# A nanobody on the helical face of a Maribacter racemase-family protein

The target here is an aspartate/glutamate racemase family protein from the marine bacterium Maribacter, and the sequence shown may be one domain of it. Enzymes of this family interconvert the mirror-image forms of acidic amino acids. Every structure, contact and binding outcome described below was computed, and none was measured in a laboratory.

Target sequence: MTRVGVLGTTGTILAKVYPEVLSKYGIEVIQPSEDIQDLFVHPSIYDTRYGIKAFSNPVHQKAKENLSMAATYLSRKGAQAVILGCTEIPLAIQYEKIENSLIIDATTVLASALIRESKKMEQLV

The binder was a nanobody, a single antibody domain that reaches its target mainly through three loops, CDR1, CDR2 and CDR3. Residues are numbered straight along each chain, not by an antibody scheme.

Starting nanobody: DVQLVESGGGLVQPGGSLRLSCAYSGSFDYILGLDWYRQAPGKERELVAGIFHFFSDDADSTNYADSVKGRFTISRDSAKNTVYLQMNSLKPEDTAVYYCNARVFLDGYARQYWGQGTQVTVSS

This is the structural model for those sequences.
């Protein structure tokens, strides 16, 4: 698996958090375009009328549909997996695949990367 | 609302060709995607081919299932509000009901619409 998509908060996307970490392990990261982030992802988390931070039990159908479209976007751009990169998005995306792409919890990806970096630091001591 | 009407299905021998059409109409702000799916008896519905045009893209993108690459071609004619699936070198395994699907942007979010399906039968 060498190409992954990421859904996350706008702050995480703009800061390039996932590309910077994952490139160390040879993983290309595909992020939403500005339009997809602004129209489908950001409001699904933050919009006071339907966003997950306002309505999470249950998650509003509009947030589910918009996040599903954003995940489809990443899959169609060639992502082999789509990483759910914040704690809110897994509440809306509770299936394990979209089209031919896996859905992956970001905690698993980041934990593996952090363990490898910790082992590198031990070797330098 | 968006309505989708498929046509062009039928019975064909292995190695033959068919061209499916899907006429779409109705109200929407943007069409984000036009796809062909298929479903054989007892199997799950699967994506066959799709055309996507995300807002800031310069041109349409296409995507194909591995099982049809090189044999099927999706295209659209926006002036006729129609998407096509050209199916060449047909195999018995392509026998299925073929469905048109539209993903649109309307009233601030994505919506999906399905056609009624058209039967394709490939048999010797």
């Amino acid at each position: 698996m060498t190409r992954v998509g990421v859904l996350g908060t706008t702050g995480t996307i703009l800061a390039k958090v996932y590309p910077e970490v994952l490139s160390k392990y040879g993983i290309e990261v595909i992020q939403p375009s500005e339009d997809i982030q602004d129209l489908f992802v950001h409001p699904s988390i933050y919009d006071t009328r339907y966003g997950i931070k306002a309505f999470s039990n249950p998650v509003h159908q509009k947030a589910k549909e918009n996040l599903s479209m954003a995940a489809t976007y990443l899959s169609r751009k060639g992502a082999q997996a789509v990483i759910l990169g914040c704690t809110e998005i897994p509440l809306a995306i509770q299936y394990e695949k979209i089209e031919n792409s896996l859905i992956i919890d970001a905690t698993t990806v980041l934990a593996s990367a952090l363990i490898r970096e910790s082992k590198k630091m031990e070797q330098l001591v | 609302d968006v309505q989708l009407v498929e046509s062009g299905g039928g019975l064909v021998q292995p190695g033959g060709s068919l061209r499916l059409s899907c006429a779409y109409s109705g109200s929407f702000d943007y069409i984000l995607g036009l796809d062909w799916y298929r479903q054989a008896p007892g199997k799950e519905r699967e994506l066959v081919a799709g055309i996507f045009h995300f807002f800031s893209d310069d041109a349409d993108s296409t995507n194909y299932a591995d099982s049809v690459k090189g044999r099927f071609t999706i295209s659209r004619d926006s002036a006729k509000n129609t998407v096509y699936l050209q199916m060449n070198s047909l195999k018995p395994e392509d026998t299925a009901v073929y469905y048109c699907n539209a993903r649109v942007f309307l009233d601030g979010y994505a919506r999906q619409y399905w056609g009624q399906g058209t039967q394709v039968t490939v048999s010797s």

The site lay mostly on helices of the target and mixed greasy and charged side chains. In the starting model, the binder's Leu32 and Phe54 lay against the target's Met69, and Phe54 also met Tyr73. The binder's Phe55 and Phe105 reached the target's Phe40. Around them sat charged pairs: the binder's Asp35 with the target's Arg76, and the binder's Asp57 with the target's Lys77. This design was the first baseline, and each variant was compared with the baseline of its moment.

## CDR1 beside Met69 and Arg76

The first variant carried one substitution in CDR1, L32F. Its computed binding was essentially unchanged, and the baseline stayed as it was. Leu32 had packed against the target's Met69; Phe32 kept that contact and added one with the target's Phe40. Both side chains are nonpolar, which probably suits this greasy spot, but the extra contact brought no predicted gain.

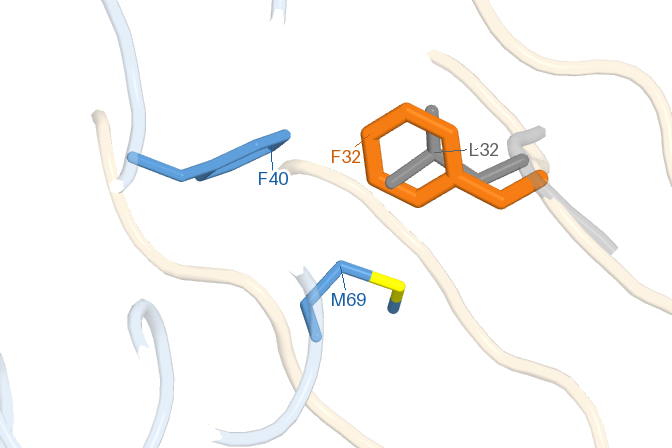
L32F in close-up with the target's Phe40 and Met69; the old side chain is gray, the new one orange and the target's residues blue. Dashes in these pictures mark polar contacts in a single prediction; the text counts only contacts that most of the models share.

The next variant combined L32Y in CDR1, F54Y in CDR2 and R103T in CDR3. Predicted binding was far weaker, so the baseline was kept. Leu32, Phe54 and Arg103 had all touched the target's Met69, and the model of the variant gave no dependable placement for their replacements. All three new side chains carry a hydroxyl, which may sit poorly against a nonpolar surface, but the combination cannot show which substitution did the harm.

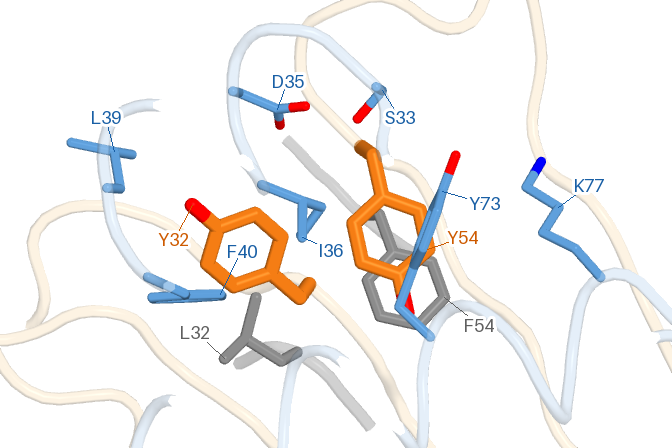
F54Y and L32Y in close-up, with target residues including Asp35, Phe40 and Tyr73.

At the binder's Asp35, D35E was tried alone. Computed binding went down by a large margin, and the baseline stood. Asp35 had formed a salt bridge with the target's Arg76, whereas Glu35 could not be placed reliably. Since glutamate carries the same negative charge, charge alone does not seem to be enough here; the longer side chain may simply not fit.

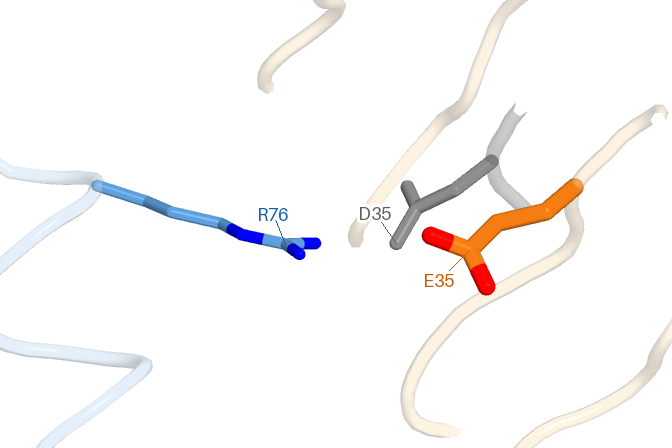
D35E in close-up with the target's Arg76.

The same position then received D35W. This variant, too, was expected to be a much weaker binder, and the baseline was unchanged. The salt bridge to the target's Arg76 was again what stood to be lost, and the pose was too uncertain to show what Trp35 did instead. Tryptophan is bulky and uncharged, so it could not have replaced that ionic pairing.

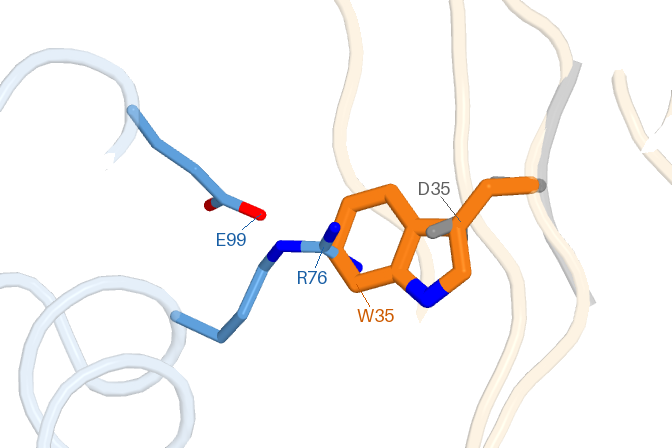
D35W, laid onto the earlier design's pose, with the target's Arg76 and Glu99.

## CDR2 and CDR3 around Arg76

The next variant joined F52R and F54E in CDR2 with G108D in CDR3. Predicted binding fell steeply, and the baseline remained in place. Phe52 had packed on the target's Arg76, Phe54 on Met69 and Tyr73, and Gly108 had made only slight contact with Asn66. None of the new side chains had a trustworthy position. One plausible problem is that F52R set a positive charge near the target's own Arg76, though the other two changes could equally have contributed.

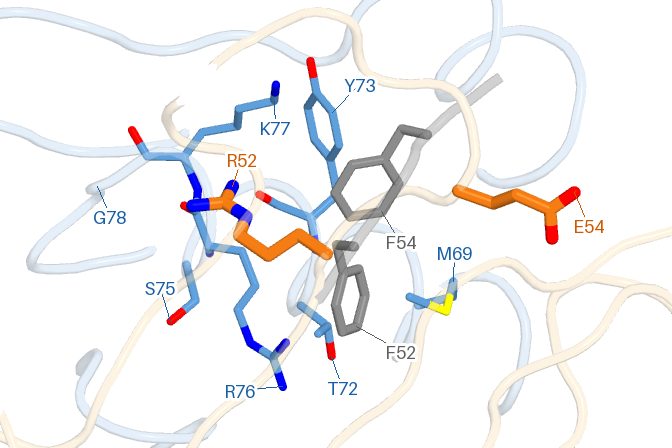
F54E and F52R, laid onto the earlier design's pose, with target residues including Met69, Tyr73 and Arg76.

In CDR3, R103K was made by itself. Predicted binding was stronger, and the variant became the new baseline. Lys103 did what Arg103 had done: it packed on the target's Met69 and kept a positive charge uncomfortably close to Arg76. The differences lay elsewhere, where the binder's Leu47 now touched the target's Glu99 and Phe55 reached Ile36. Those additions may have helped, but the contacts at position 103 itself do not explain the gain.

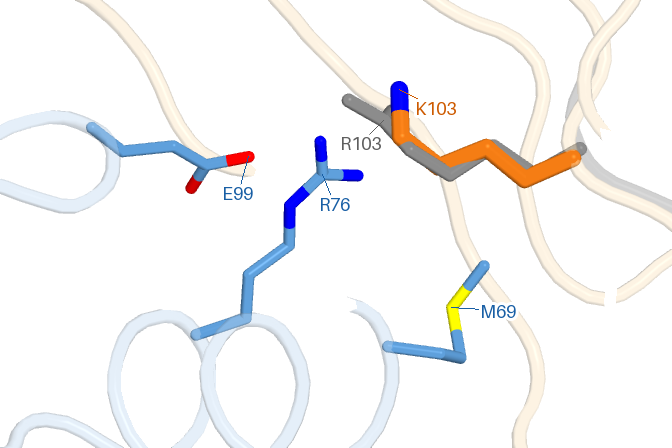
R103K in close-up with the target's Met69, Arg76 and Glu99.

With Lys103 in place, a variant brought together F52D and S56R in CDR2 and F105L in CDR3. It was expected to be a far weaker binder, so the Lys103 design remained the baseline. Phe52 had packed on the target's Arg76, Ser56 had hydrogen-bonded to the target's Asp35, and Phe105 had covered Leu39 and Phe40. The predicted pose was too unsure to reveal any successor contacts. Two aromatic side chains were removed at once, which may have cost packing, but the blame cannot be divided.

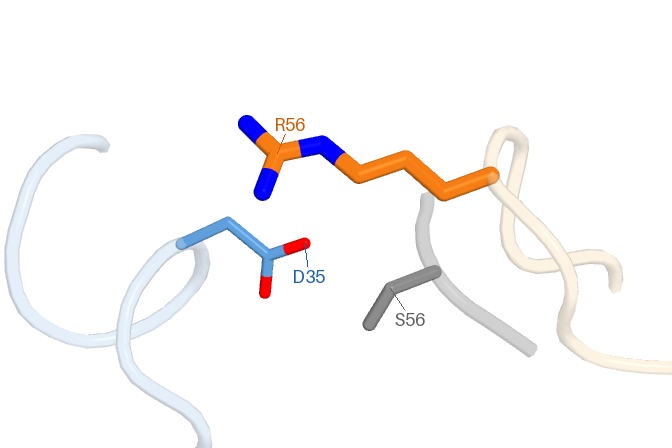
S56R, laid onto the earlier design's pose, with the target's Asp35.

Q112K followed, near the end of CDR3. Computed binding dropped sharply, and the baseline did not move. Gln112 had made no steady contact with the target, and Lys112 only grazed Ser68 and Met69. Elsewhere the binder even gained contacts, Phe54 with the target's Ile36 and Asn63 with Arg76. The contacts therefore do not account for so large a predicted loss.

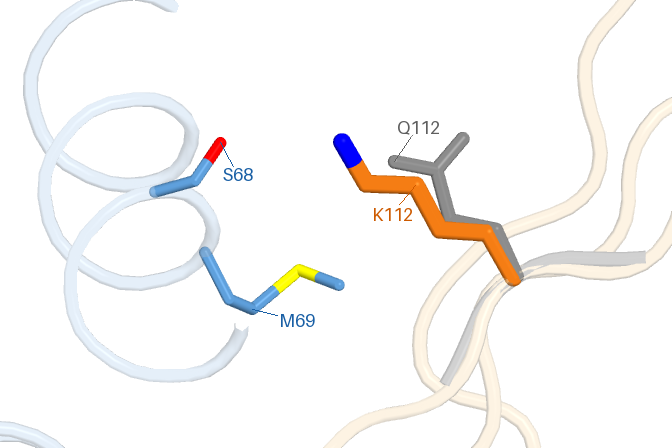
Q112K in close-up with the target's Ser68 and Met69.

## The CDR2 face, from Asp35 to Lys77

A further variant combined F54M and S56N in CDR2 with Y109Q in CDR3. Computed binding came out level with the baseline, which was retained. Met54 still packed on the target's Tyr73, as Phe54 had. Asn56 lost the hydrogen bond Ser56 had made to the target's Asp35, while Gln109 stayed on Lys62 and gained a hydrogen bond to Glu65. The binder's Phe52 also spread onto the target's Met69, Thr72 and Tyr73, and Leu47 let go of Glu99. Gains and losses may have offset one another, but the individual effects remain unknown.

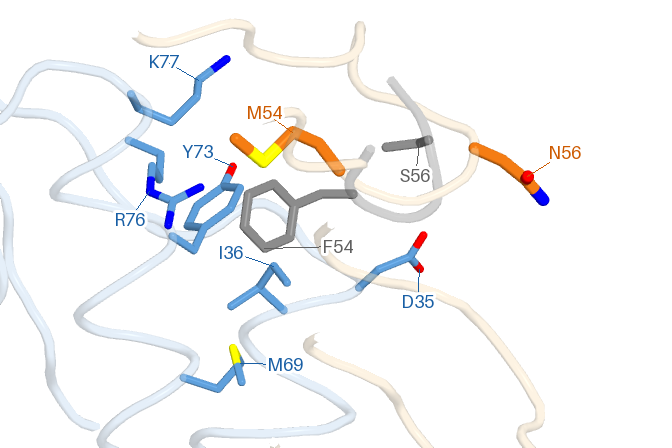
F54M and S56N in close-up, with target residues including Asp35, Met69 and Tyr73.

F55T was tested on its own in CDR2. Predicted binding was weaker, a plain loss rather than a collapse, and the baseline was kept. Phe55 had packed on the target's Asp35, Ile36, Leu39 and Phe40. Thr55 held on to Asp35, with a hydrogen bond, but gave up the other three. Threonine is smaller and more polar than phenylalanine, so it probably offers too little to that nonpolar patch. The salt bridge between the binder's Asp57 and the target's Lys77 disappeared as well, which may have added to the loss.

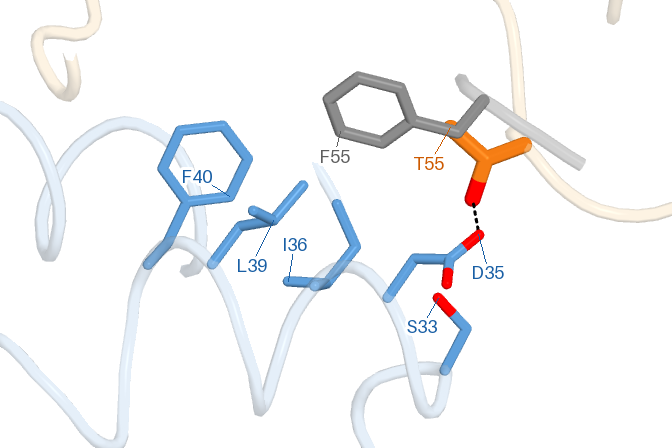
F55T in close-up, with target residues including Asp35, Ile36, Leu39 and Phe40.

Three CDR2 substitutions came next: G50R, S56A and D57P. The variant was predicted to bind far more weakly, leaving the baseline untouched. Gly50 had only brushed the target's Arg76, Ser56 had hydrogen-bonded to Asp35, and Asp57 had paired with Lys77. No new contacts could be read with confidence. Proline has no charge with which to hold Lys77, which is one likely weakness among three simultaneous changes.

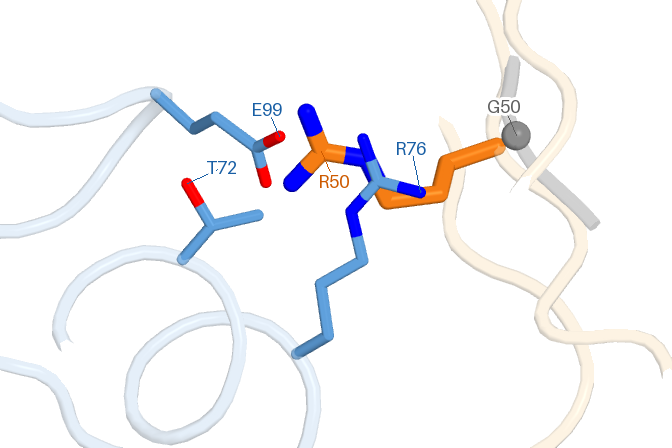
G50R, laid onto the earlier design's pose, with the target's Thr72, Arg76 and Glu99.

F52Y was a single, small substitution. Even so, computed binding went down by a wide margin, and the baseline held. Phe52 had packed on the target's Arg76, and the model lost its certainty about where Tyr52 belonged. Tyrosine keeps the aromatic ring and adds a hydroxyl, so that added polar group is the probable source of trouble.

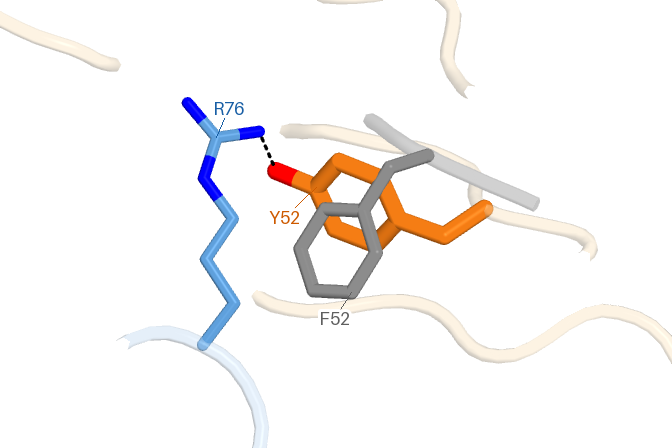
F52Y in close-up with the target's Arg76.

Another variant paired G50D and F52G in CDR2 with K103R in CDR3. Its predicted binding was far weaker, and the baseline stayed. Gly50 and Phe52 had both touched the target's Arg76, while Lys103 had packed on Met69. The new arrangement was not resolved well enough to interpret. Glycine at position 52 has no side chain with which to cover Arg76, but that is only one possible cause. Arginine at 103 had already served in the starting design, so it seems unlikely to explain such a drop alone.

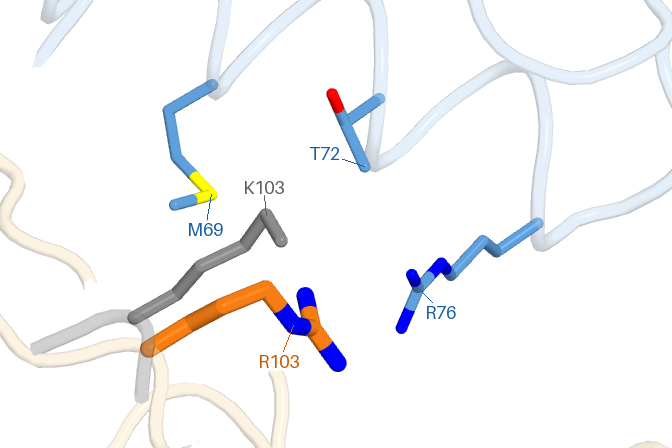
K103R in close-up with the target's Met69, Thr72 and Arg76.

G50D was then examined alone. Computed binding again fell heavily, and the baseline was not replaced. On paper, a negative charge near the target's Arg76 looks attractive, yet Asp50 found no convincing position. Gly50 has no side chain, so the likelier reading is that there is little room for one. This also shows that G50D was enough by itself to produce a large predicted loss in the preceding combination.

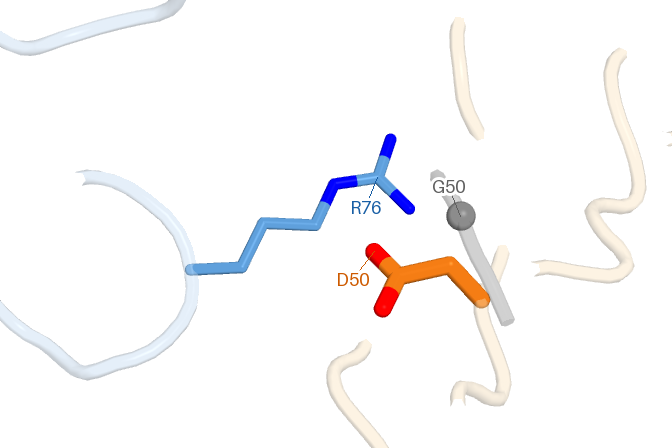
G50D in close-up with the target's Arg76.

## The edge near Lys77, Glu65 and Asn66

The next variant carried D57E and D58P in CDR2 together with G108N in CDR3. Predicted binding was stronger, and all three substitutions passed into the new baseline. Glu57 preserved the salt bridge with the target's Lys77, as expected from a side chain of the same charge. Position 58 made no steady contact before or after. Asn108 hydrogen-bonded to the target's Asn66 through its backbone, where Gly108 had made only light contact. The binder's Tyr109 also gained packing on the target's Glu65, while Leu47 lost Glu99. The gain belongs to the set, since no substitution was tested separately.

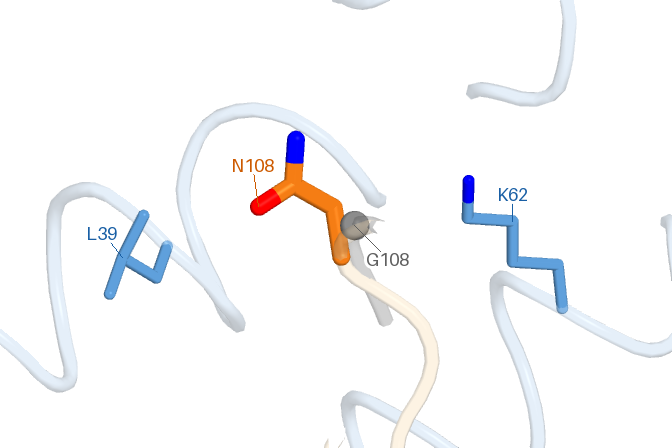
G108N in close-up with the target's Leu39 and Lys62.

From this baseline, a variant combined G50S and F55Y in CDR2 with Y109T in CDR3. It was expected to be a much weaker binder, and the baseline went forward unchanged. Phe55 had covered the target's Asp35, Ile36, Leu39 and Phe40; Tyr109 had packed on Lys62 and Glu65 and hydrogen-bonded to Glu65. The replacements had no reliable placement. Threonine is much smaller than tyrosine and may have left that edge uncovered, but the three effects cannot be separated.

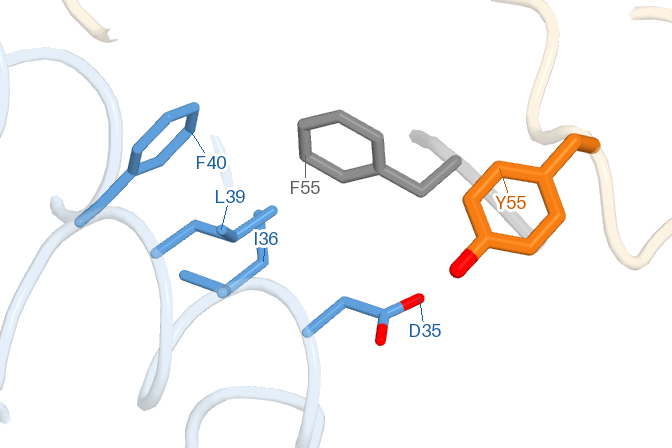
F55Y, laid onto the earlier design's pose, with the target's Asp35, Ile36, Leu39 and Phe40.

## CDR1 at position 33

In CDR1, G33I was introduced alone. Computed binding went up, and the variant became the baseline. Gly33 had made no steady contact with the target, whereas Ile33 packed on Arg76. The larger side chain probably helped by adding contact where there had been none. One drawback appeared nearby: the binder's Asp35 now lay close to the target's Glu99, which has the same charge.

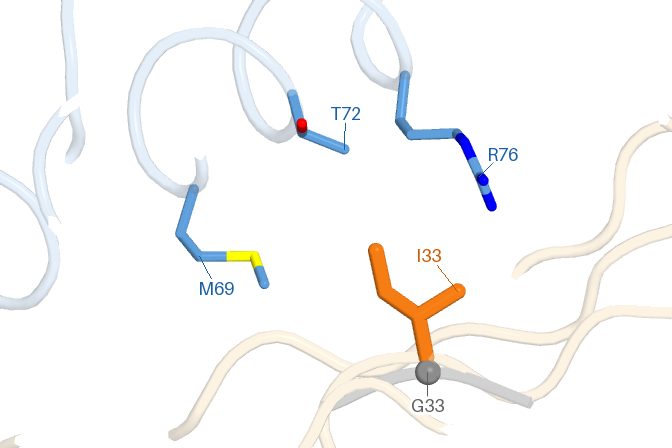
G33I in close-up with the target's Met69, Thr72 and Arg76.

## The assembled interface

That last baseline was the best design overall, and its predicted binding was far stronger than that of the starting nanobody. It carried R103K, D57E, D58P, G108N and G33I.

Final nanobody: DVQLVESGGGLVQPGGSLRLSCAYSGSFDYILILDWYRQAPGKERELVAGIFHFFSEPADSTNYADSVKGRFTISRDSAKNTVYLQMNSLKPEDTAVYYCNAKVFLDNYARQYWGQGTQVTVSS

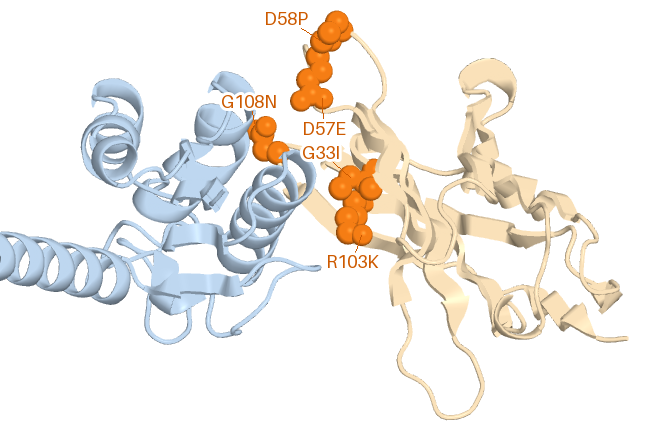
The whole final complex, with the target pale blue, the binder pale orange and the side chains that differ from the start shown as orange spheres.

## What this target wants from a binder

The predictions favor a nonpolar core with precise charged contacts around it. Phenylalanine at binder position 55 suits the target's Ile36, Leu39 and Phe40, and threonine there was predicted to be weaker. Phenylalanine at 105 covers Leu39 and Phe40, although its replacement was tested only in company. Position 32 accepts leucine or phenylalanine beside Met69.

Around the target's Arg76, the tolerances look narrow. The predictions favor aspartate at 35, not the longer glutamate or the bulky tryptophan; phenylalanine at 52, not tyrosine; and isoleucine at 33 over glycine. Position 50 is best left as glycine: aspartate failed there alone, while arginine and serine appeared only in failing combinations.

At 57, an acidic side chain suits the target's Lys77, and both aspartate and glutamate made that salt bridge. Lysine is favored over arginine at 103, for reasons the contacts do not reveal. Asparagine at 108 came with a successful set, so its own value is unproven. Tyrosine at 109 serves Lys62 and Glu65 well, and glutamine may do so too.

The predictions advise against polar or charged replacements for the core phenylalanines, and against side chains at position 50. They also urge caution at Gln112, where lysine was costly despite the absence of steady contact with the target.